The target is a DUF6916 domain-containing protein from bacteria; the sequence shown may be only one domain of it. The binder is a nanobody, and both chains are numbered sequentially from the first residue shown.

Target sequence: MLDTVKRKDFAKHLKETFHVQADLPEPLAFKLIEVNKLGSKKKKGEKGRRPFSVIFRGPADRILPQRIYQVSHKKMGTFDLFLVPVGQDAHGIQYEALFT

Starting design: QVQLVESGGGLVQAGDSLRLSCAASGRTFSDYTYGWFRQALGKEREFVAVIDLIVDRIYYTDSVKGRFTISRDNAKNTVYLQMNSLKPEDTAVYYCARDRGRFTANPVSEKEYDYWGQGTQVTVSS

This is the structural model for those sequences.
Amino acid sequence: MLDTVKRKDFAKHLKETFHVQADLPEPLAFKLIEVNKLGSKKKKGEKGRRPFSVIFRGPADRILPQRIYQVSHKKMGTFDLFLVPVGQDAHGIQYEALFT
Amino acid sequence: QVQLVESGGGLVQAGDSLRLSCAASGRTFSDYTYGWFRQALGKEREFVAVIDLIVDRIYYTDSVKGRFTISRDNAKNTVYLQMNSLKPEDTAVYYCARDRGRFTANPVSEKEYDYWGQGTQVTVSS
Repeated sequence: MLDTVKRKDFAKHLKETFHVQADLPEPLAFKLIEVNKLGSKKKKGEKGRRPFSVIFRGPADRILPQRIYQVSHKKMGTFDLFLVPVGQDAHGIQYEALFT
Repeated sequence: QVQLVESGGGLVQAGDSLRLSCAASGRTFSDYTYGWFRQALGKEREFVAVIDLIVDRIYYTDSVKGRFTISRDNAKNTVYLQMNSLKPEDTAVYYCARDRGRFTANPVSEKEYDYWGQGTQVTVSS
């Protein structure tokens, strides 16, 4: 489950493809392009996961609505992520997933 | 254990505004994610607005974007939902909820919330 995943688990798969089920015959290919630390540094002795976000780039020809999507990766397996479109450029649409 | 108390619901006409309040008791108000969820008669409860107080991320369900605003007052340990341009489709019981305090990856899923208020009825007549 995502409650045990850490920022470093995603960071080692930067630029790799994740597949997103979007109610289409084939899953969409999303590329992991950013893994960002969020929030303040944890205080000494403070437990829990420091918040982080990941940014995916999806195809330029469609914008997926914000929703929980089933996402898969060859090493990380299959999991559900709330993905929010947050930007676009010539290479595609950027989507954020937040882990707190 | 934390208690969440909603207020501000009522009967209004389409186009009116209401502000809901969620007063949170307990410690460390700013360490959590809070959300407003709503349940219309005969429907499943759905997410309306979520605010993560640690990283200041805000999410809205698509049907309320531009009309509803979630906010907070740390001095009063209170989360608000300002609801403008209300429509009959907004009629529902509105619930305030708080997460368990960490390890939240899907903040719009009600399964991530352990603490719930009693709910406040909002009714929007045409």

Every structure and outcome below was computed, not measured; the binding effects are plausible, but they are only predictions.

In the starting model, the nanobody sat on the target with its second and third binding loops, CDR2 and CDR3. In CDR2, Val55 nestled against the target's Leu38, Pro51 and Leu98, Arg57 formed a salt bridge with the target's Glu96, and Tyr59 lay over the target's Phe82, Val84 and Leu98. Asp52 hydrogen-bonded to the target's Thr100. In CDR3, Phe103 rested on the target's Asp3, Gly48 and Arg49, and the backbone of Thr104 hydrogen-bonded to the target's Thr100. Ala105 touched the target's Leu2 and Phe99. The Asn106 side chain hydrogen-bonded to the target backbone at Asp80 and Phe82, while Pro107 and Val108 covered Phe82. From the framework, the backbone of Tyr60 reached the target's Gln66.

This design was the first template. Each trial mutated the current template, and a variant replaced it only if it was predicted to be better.

## Trial 1: positions 55, 103 and 109

Together, p.Val55Gly, p.Phe103Met and p.Ser109Glu were predicted to be strongly harmful, so the template stayed. Val55 had filled a greasy spot beside the target's Leu38, Pro51 and Leu98, Phe103 had covered Asp3, Gly48 and Arg49, and Ser109 had only grazed Ile68. The model could no longer place the variant reliably. Glycine has no side chain to fill the spot at 55, which may have contributed, but the three effects cannot be separated.

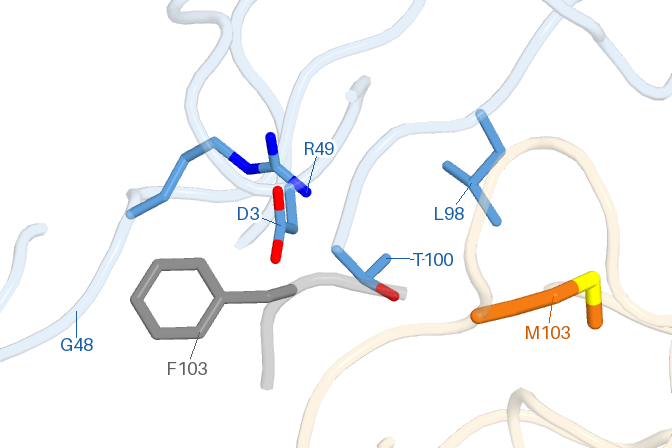
Close-up of p.Phe103Met laid onto the earlier design's pose, with the old side chain gray, the new one orange and the target's Asp3, Gly48, Arg49, Leu98 and Thr100 blue. Each close-up shows one of several predicted models, with close polar atoms joined by dashes; some don't hold up in repeat predictions, and the text doesn't count them.

## Trial 2: positions 33, 54 and 106

The modelled interface deteriorated greatly with p.Thr33Ser, p.Ile54Val and p.Asn106Pro, and the template was kept. Thr33 and Ile54 had made only slight contact, with the target's Thr100 and Pro51 respectively. Asn106 had done more, lying against Ile68 and hydrogen-bonding through its side chain to the target backbone at Asp80 and Phe82. No trustworthy placement remained. Proline's side chain cannot make those hydrogen bonds, a likely part of the problem.

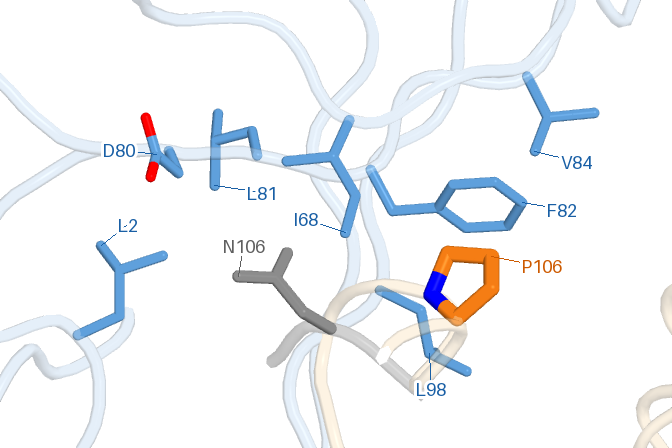
Close-up of p.Asn106Pro laid onto the earlier design's pose, with the target's Leu2, Ile68, Asp80, Leu81, Phe82, Val84 and Leu98.

## Trial 3: positions 52, 57 and 108

The combination of p.Asp52Asn, p.Arg57Pro and p.Val108Ala was predicted to be strongly harmful and was not carried forward. Asp52 had hydrogen-bonded to the target's Thr100, Arg57 had paired with Glu96, and Val108 had covered Ile68 and Phe82. The variant's position on the target became uncertain. Proline carries no charge to answer Glu96, so losing the salt bridge is a reasonable suspect, though not an isolated one.

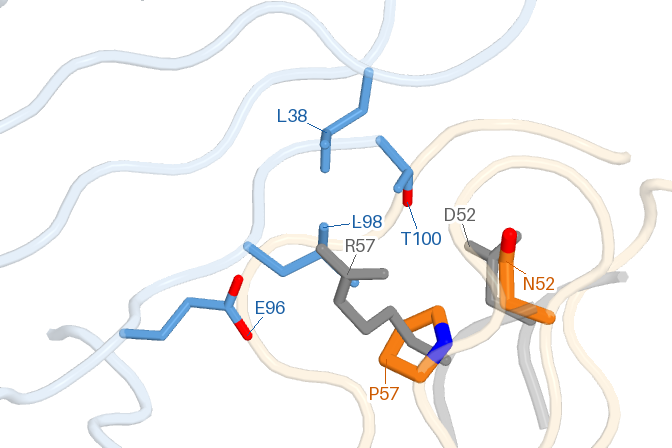
Close-up of p.Arg57Pro and p.Asp52Asn laid onto the earlier design's pose, with the target's Leu38, Glu96, Leu98 and Thr100.

## Trial 4: positions 103 and 108

With p.Phe103Glu and p.Val108Pro, the modelled interface again deteriorated greatly; the template did not change. Phe103 had rested on the target's Asp3, Gly48 and Arg49, and Val108 on Ile68 and Phe82. Neither new residue could be given a dependable set of contacts. Glutamate's negative charge may sit poorly near Asp3, although nearby Arg49 could partly offset this.

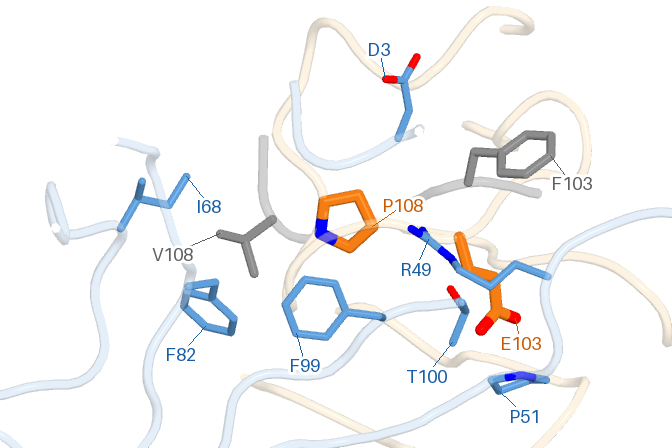
Close-up of p.Phe103Glu and p.Val108Pro laid onto the earlier design's pose, with the target's Asp3, Arg49, Pro51, Ile68, Phe82, Phe99 and Thr100.

## Trial 5: positions 105 and 109

The pair p.Ala105Leu and p.Ser109Trp was predicted to be strongly harmful, leaving the template in place. Ala105 had been a small residue tucked against the target's Leu2 and Phe99, while Ser109 had just brushed Ile68. Afterwards, the model gave no convincing arrangement. Both replacements are much larger, so crowding is a plausible explanation, but either one could have caused it.

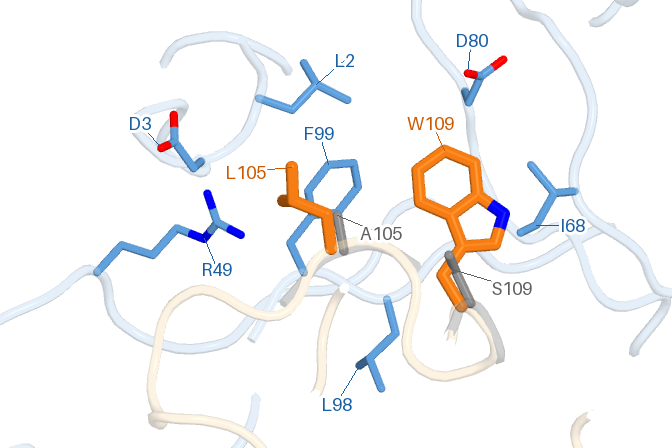
Close-up of p.Ala105Leu and p.Ser109Trp, with the target's Leu2, Asp3, Arg49, Ile68, Asp80, Leu98 and Phe99.

## Trial 6: positions 59, 102 and 103

Three mutations, p.Tyr59Trp, p.Arg102Leu and p.Phe103Arg, were predicted to be strongly harmful as a set, and the template stood. Tyr59 had covered the target's Phe82, Val84 and Leu98; Arg102 had no lasting contact; Phe103 had lain on Asp3, Gly48 and Arg49. The binding position was lost from the model's confident range. Arginine at 103 brings a positive charge close to the target's Arg49, a possible source of repulsion.

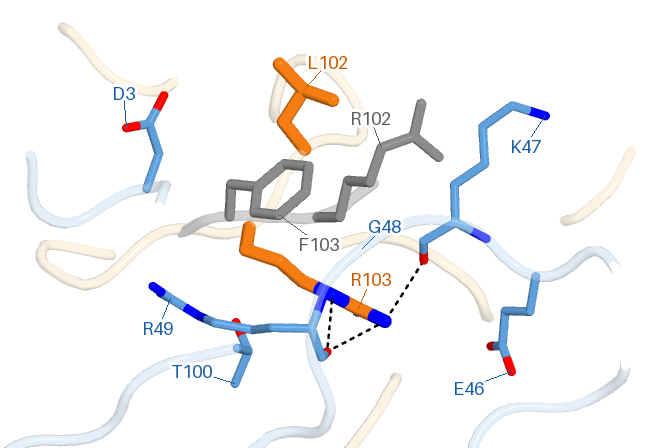
Close-up of p.Phe103Arg and p.Arg102Leu, with the target's Asp3, Glu46, Lys47, Gly48, Arg49 and Thr100.

## Trial 7: positions 33, 103 and 104

Here p.Thr33Ile, p.Phe103Gly and p.Thr104Leu were predicted to be strongly helpful together, and the variant became the new template. Ile33 still made only light contact with the target's Thr100. Gly103 kept no more than slight contact with Asp3, Arg49 and Thr100, where Phe103 had packed firmly on its neighbors. The backbone of Leu104 held its hydrogen bonds to Thr100 and added one to Arg49, while Asp52 lost its own to Thr100. Removing a bulky side chain at 103 may have eased crowding, but this trial alone cannot assign the credit.

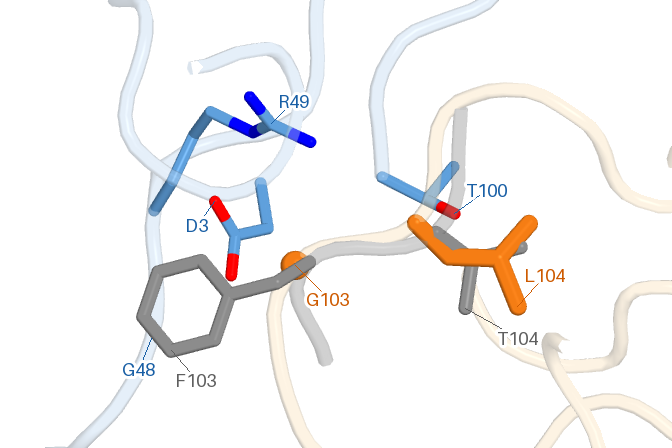
Close-up of p.Phe103Gly and p.Thr104Leu, with the target's Asp3, Gly48, Arg49 and Thr100.

## Trial 8: positions 102 and 108

The modelled interface improved plainly with p.Arg102Lys and p.Val108Ile, which were carried forward. Lys102, like Arg102, made only faint contact with the target's Thr100. Ile108 kept Val108's place against Ile68 and Phe82. Elsewhere, Tyr59 lost its contact with Leu98, and Leu104 lost one of its backbone hydrogen bonds to Thr100. Isoleucine is slightly larger and equally greasy, which may suit this nonpolar patch, though the listed contacts do not show a clear gain.

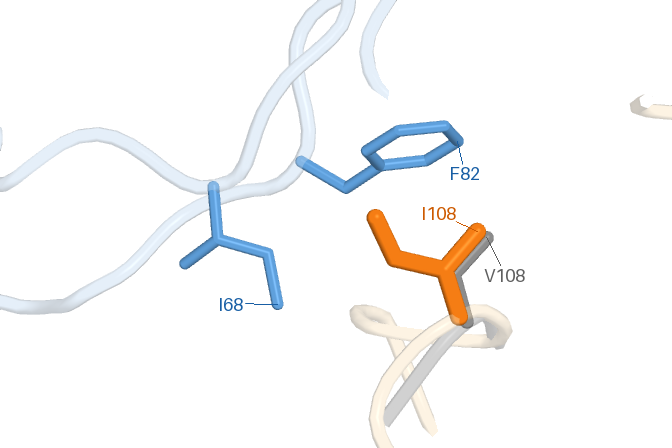
Close-up of p.Val108Ile, with the target's Ile68 and Phe82.

## Trial 9: positions 57 and 59

Against the new template, p.Arg57Asn and p.Tyr59Leu were predicted to be strongly harmful and were dropped. Arg57 had bridged to the target's Glu96 and lain on Leu98, while Tyr59 had covered Phe82 and Val84. The model lost its firm placement of the nanobody. Asparagine has no charge with which to form the salt bridge, and leucine has no aromatic ring; either loss might matter.

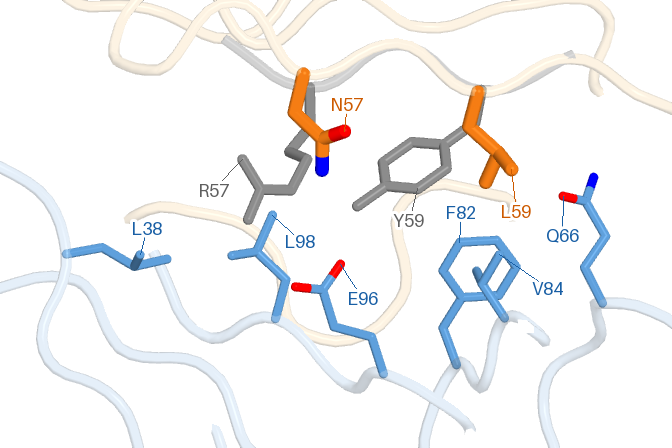
Close-up of p.Arg57Asn and p.Tyr59Leu laid onto the earlier design's pose, with the target's Leu38, Gln66, Phe82, Val84, Glu96 and Leu98.

## Trial 10: positions 33, 104 and 107

The set p.Ile33Phe, p.Leu104Ile and p.Pro107Thr caused a large predicted deterioration, so the template was retained. Phe33 still only skimmed the target's Thr100. Ile104 touched Leu2 but lost the backbone hydrogen bonds that Leu104 had made to Arg49 and Thr100, and Thr107 lost Pro107's contact with Phe82. New backbone hydrogen bonds, from Gly103 to Arg49 and between Ala105 and Leu98, did not compensate. Threonine is more polar than proline, perhaps a poorer match for Phe82.

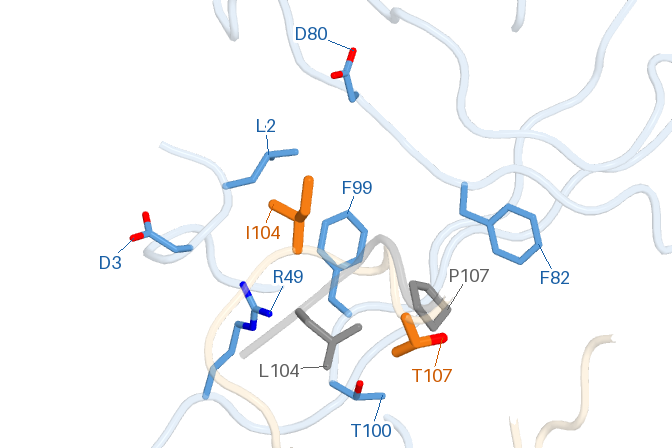
Close-up of p.Leu104Ile and p.Pro107Thr, with the target's Leu2, Asp3, Arg49, Asp80, Phe82, Phe99 and Thr100.

## Trial 11: positions 52, 104 and 105

Combined, p.Asp52Thr, p.Leu104Tyr and p.Ala105Trp were predicted to be strongly harmful, and the template was unchanged. Thr52 lost Asp52's hydrogen bond to the target's Thr100. Tyr104 kept the backbone hydrogen bonds and also packed against Thr100. Trp105 touched Leu2, Asp3, Leu81 and Phe99, and its side chain hydrogen-bonded to the backbone of Asp80. More contacts thus came with a worse prediction; strain from fitting so much bulk is one possible reason.

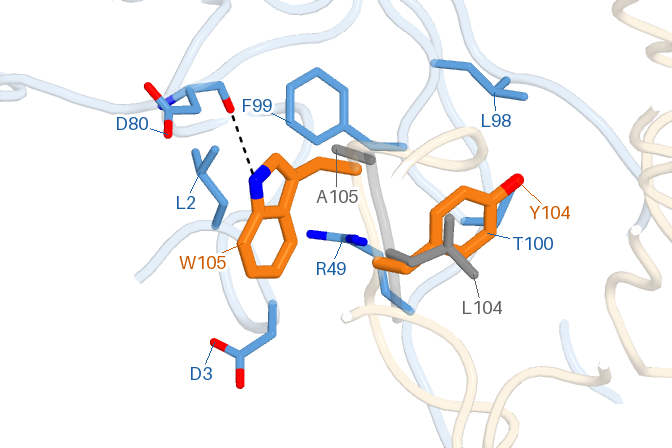
Close-up of p.Ala105Trp and p.Leu104Tyr, with the target's Leu2, Asp3, Arg49, Asp80, Leu98, Phe99 and Thr100.

## Trial 12: positions 33, 100 and 104

The mutations p.Ile33Val, p.Arg100Ile and p.Leu104Met were predicted to be harmless together; with no improvement, the template stayed. Val33 kept the light contact with the target's Thr100. Ile100 lost Arg100's slight touch on Asp3. Met104 kept its backbone hydrogen bond with Thr100 but not the one to Arg49. Valine and methionine are nonpolar like the residues they replaced, which may explain the small overall effect.

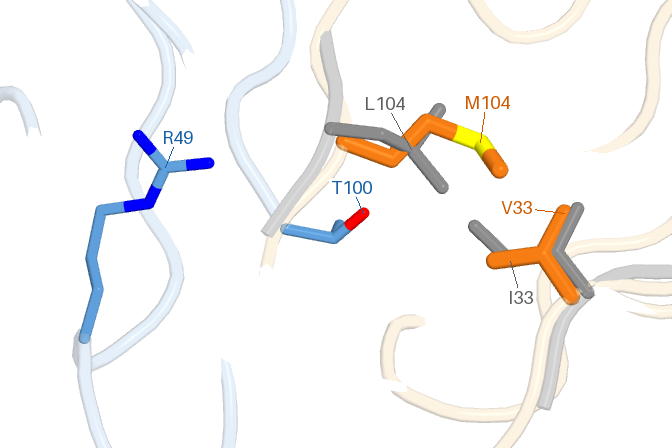
Close-up of p.Leu104Met and p.Ile33Val, with the target's Arg49 and Thr100.

## Trial 13: positions 104 and 108

A near-neutral result came from p.Leu104Thr and p.Ile108Val: the pair was predicted to be harmless, and the template was kept. Thr104 retained the backbone hydrogen bond with the target's Thr100 but lost the one to Arg49. Val108 still covered Ile68 and Phe82. Around them, Ile33, Asp52 and Ile54 moved into contact with Thr100 as Val55 left it. Valine's nonpolar side chain still suits its greasy neighbors, consistent with the small change.

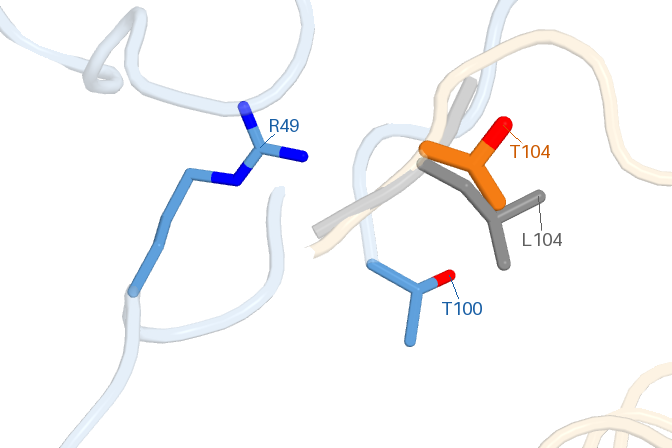
Close-up of p.Leu104Thr, with the target's Arg49 and Thr100.

## Trial 14: positions 33 and 59

The modelled interface deteriorated greatly with p.Ile33Leu and p.Tyr59Gln, and neither was carried forward. Ile33 had made little contact with the target's Thr100, whereas Tyr59 had covered Phe82 and Val84. The variant had no reliably modelled seat on the target. Glutamine is polar and lacks an aromatic ring, so it probably matches that nonpolar surface less well.

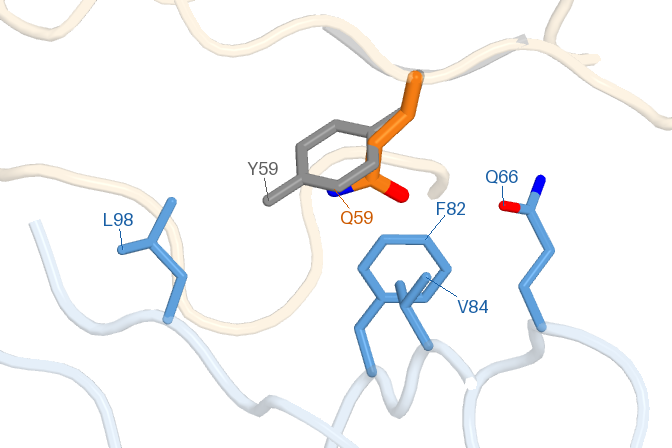
Close-up of p.Tyr59Gln laid onto the earlier design's pose, with the target's Gln66, Phe82, Val84 and Leu98.

## Trial 15: positions 103, 104 and 108

This trial joined p.Gly103Glu to p.Leu104Thr and p.Ile108Val, and the trio was predicted to be strongly harmful; the template remained. Because the latter two had been harmless as a pair in Trial 13, the comparison points to Glu103. It packed on the target's Asp3, Arg49 and Thr100, and its side chain hydrogen-bonded to the backbone of Arg49, yet the prediction fell. Negative charge near Asp3 may have outweighed those contacts.

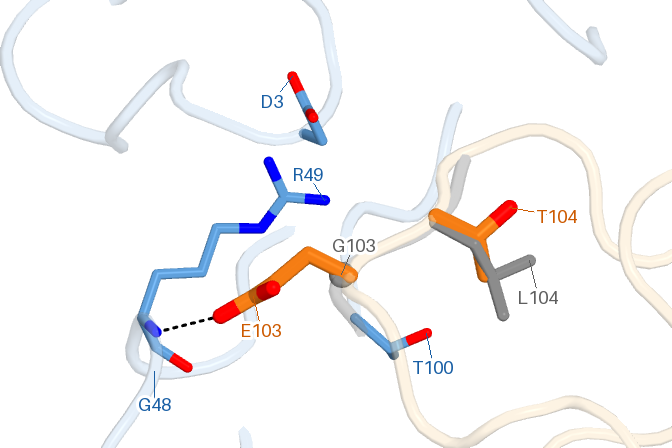
Close-up of p.Leu104Thr and p.Gly103Glu, with the target's Asp3, Gly48, Arg49 and Thr100.

## Trial 16: positions 52 and 106

Paired, p.Asp52Asn and p.Asn106Leu were predicted to be strongly harmful, so the template held. Asp52 had hydrogen-bonded to the target's Thr100, and the Asn106 side chain to the backbone of Asp80 and Phe82. With both changed, the pose could not be trusted. Leucine cannot form side-chain hydrogen bonds, a likely handicap at 106, though Asn52 may also have contributed.

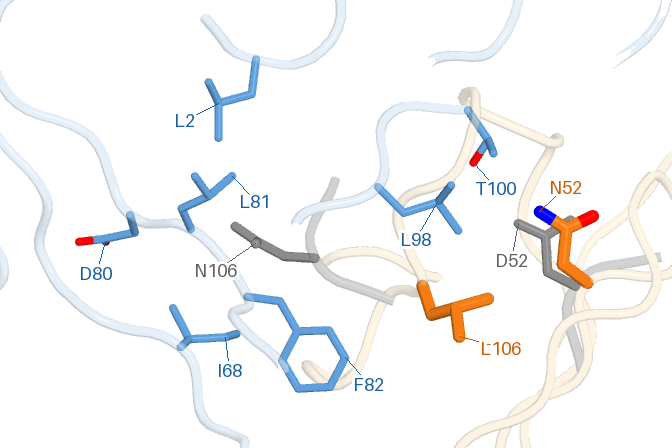
Close-up of p.Asn106Leu and p.Asp52Asn laid onto the earlier design's pose, with the target's Leu2, Ile68, Asp80, Leu81, Phe82, Leu98 and Thr100.

## Trial 17: positions 59 and 106

A large predicted deterioration followed p.Tyr59Gln and p.Asn106Leu, and the template was again retained. Tyr59 had covered the target's Phe82 and Val84, while Asn106 had rested on Ile68 and hydrogen-bonded to the backbone of Asp80 and Phe82. The model no longer settled on a binding position. The swap put a polar side chain on a greasy patch and a greasy one where hydrogen bonds had been, a plausible double mismatch.

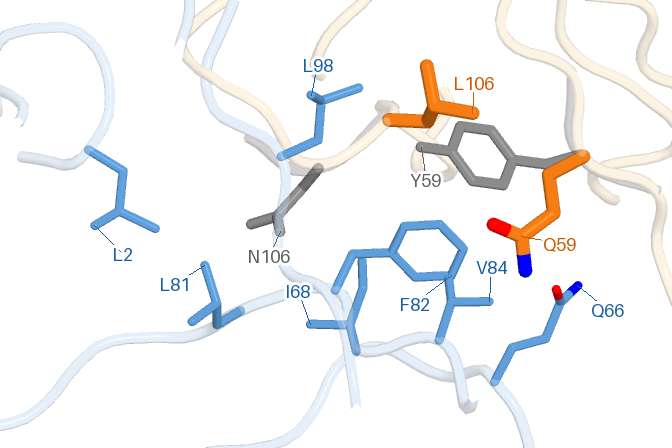
Close-up of p.Asn106Leu and p.Tyr59Gln laid onto the earlier design's pose, with the target's Leu2, Gln66, Ile68, Leu81, Phe82, Val84 and Leu98.

## Trial 18: positions 103, 104 and 108

With p.Gly103Phe, p.Leu104Thr and p.Ile108Val, the combination was predicted to be plainly harmful, and the template stayed. Set against Trial 13, the difference is Phe103. It packed on the target's Arg49, Phe52, Phe99 and Thr100, but Ala105 lost Leu2 and Val55 lost Thr100. The aromatic ring's size may have disturbed its neighbors, so its own added contacts did not pay off.

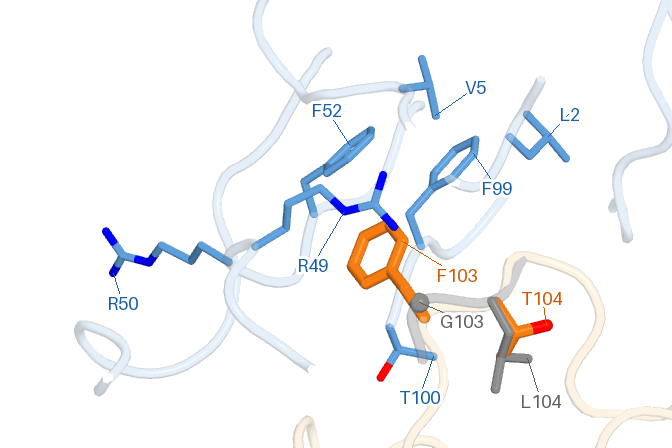
Close-up of p.Gly103Phe and p.Leu104Thr, with the target's Leu2, Val5, Arg49, Arg50, Phe52, Phe99 and Thr100.

## Trial 19: positions 103, 105 and 106

The mutations p.Gly103Thr, p.Ala105Lys and p.Asn106Thr were predicted to be strongly harmful in combination, and the template was not replaced. Gly103 had made only light contact, Ala105 had sat against the target's Leu2 and Phe99, and Asn106 had hydrogen-bonded to the backbone of Asp80 and Phe82. The new side chains had no dependable modelled contacts. Lysine's charge is a poor match for nonpolar Leu2 and Phe99, one likely factor among three changes.

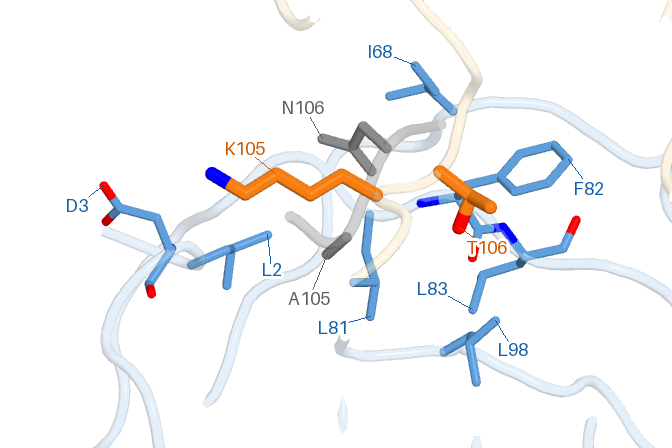
Close-up of p.Asn106Thr and p.Ala105Lys laid onto the earlier design's pose, with the target's Leu2, Asp3, Ile68, Leu81, Phe82, Leu83 and Leu98.

## The best design and what the target favors

The overall best was the template from Trial 8, predicted to be far better than the start. It carries p.Thr33Ile, p.Arg102Lys, p.Phe103Gly, p.Thr104Leu and p.Val108Ile.

Final design: QVQLVESGGGLVQAGDSLRLSCAASGRTFSDYIYGWFRQALGKEREFVAVIDLIVDRIYYTDSVKGRFTISRDNAKNTVYLQMNSLKPEDTAVYYCARDRGKGLANPISEKEYDYWGQGTQVTVSS

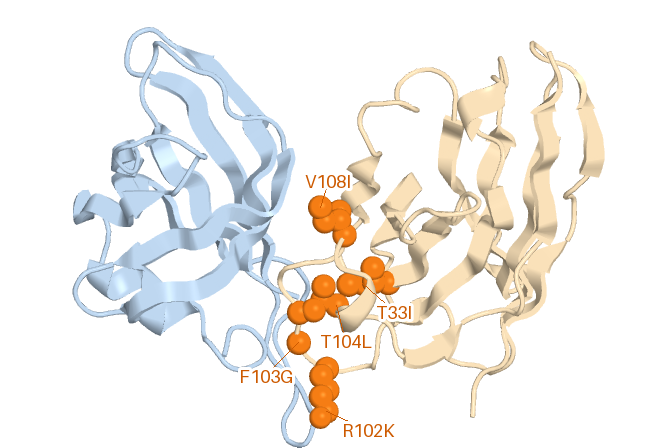
The whole final complex, with the target pale blue, the binder pale orange and the side chains that differ from the start shown as orange spheres.

The clearest lesson concerns binder position 103. The predictions favor glycine beside the target's Asp3 and Arg49: glutamate and phenylalanine were each worse when compared in a matched background. Methionine, arginine and threonine appeared only in failed combinations.

In CDR2, the predictions favor a nonpolar side chain at 55 against the target's Pro51 and Leu98, a positive one at 57 to pair with Glu96, and tyrosine at 59 over Phe82 and Val84. Asp52 is best kept for its hydrogen bond to Thr100. Every replacement tried at these positions failed, but always alongside other mutations, so the individual costs remain uncertain.

In CDR3, the favored pattern is a small alanine at 105, asparagine at 106 to hydrogen-bond with the target backbone, and proline at 107 against Phe82. These too rest on combined changes. Position 108 favors valine or isoleucine against Ile68 and Phe82. Position 104 tolerated leucine, methionine or threonine, perhaps because its backbone makes the key contact with Thr100. Position 33 accepted isoleucine or valine with little apparent difference.

What to avoid, on these predictions, is bulk or charge at 103, large or charged residues at 105, and the loss of hydrogen-bonding ability at 106. Trials 11, 15 and 18 add a broader caution: more contacts in a model do not guarantee a better predicted binder.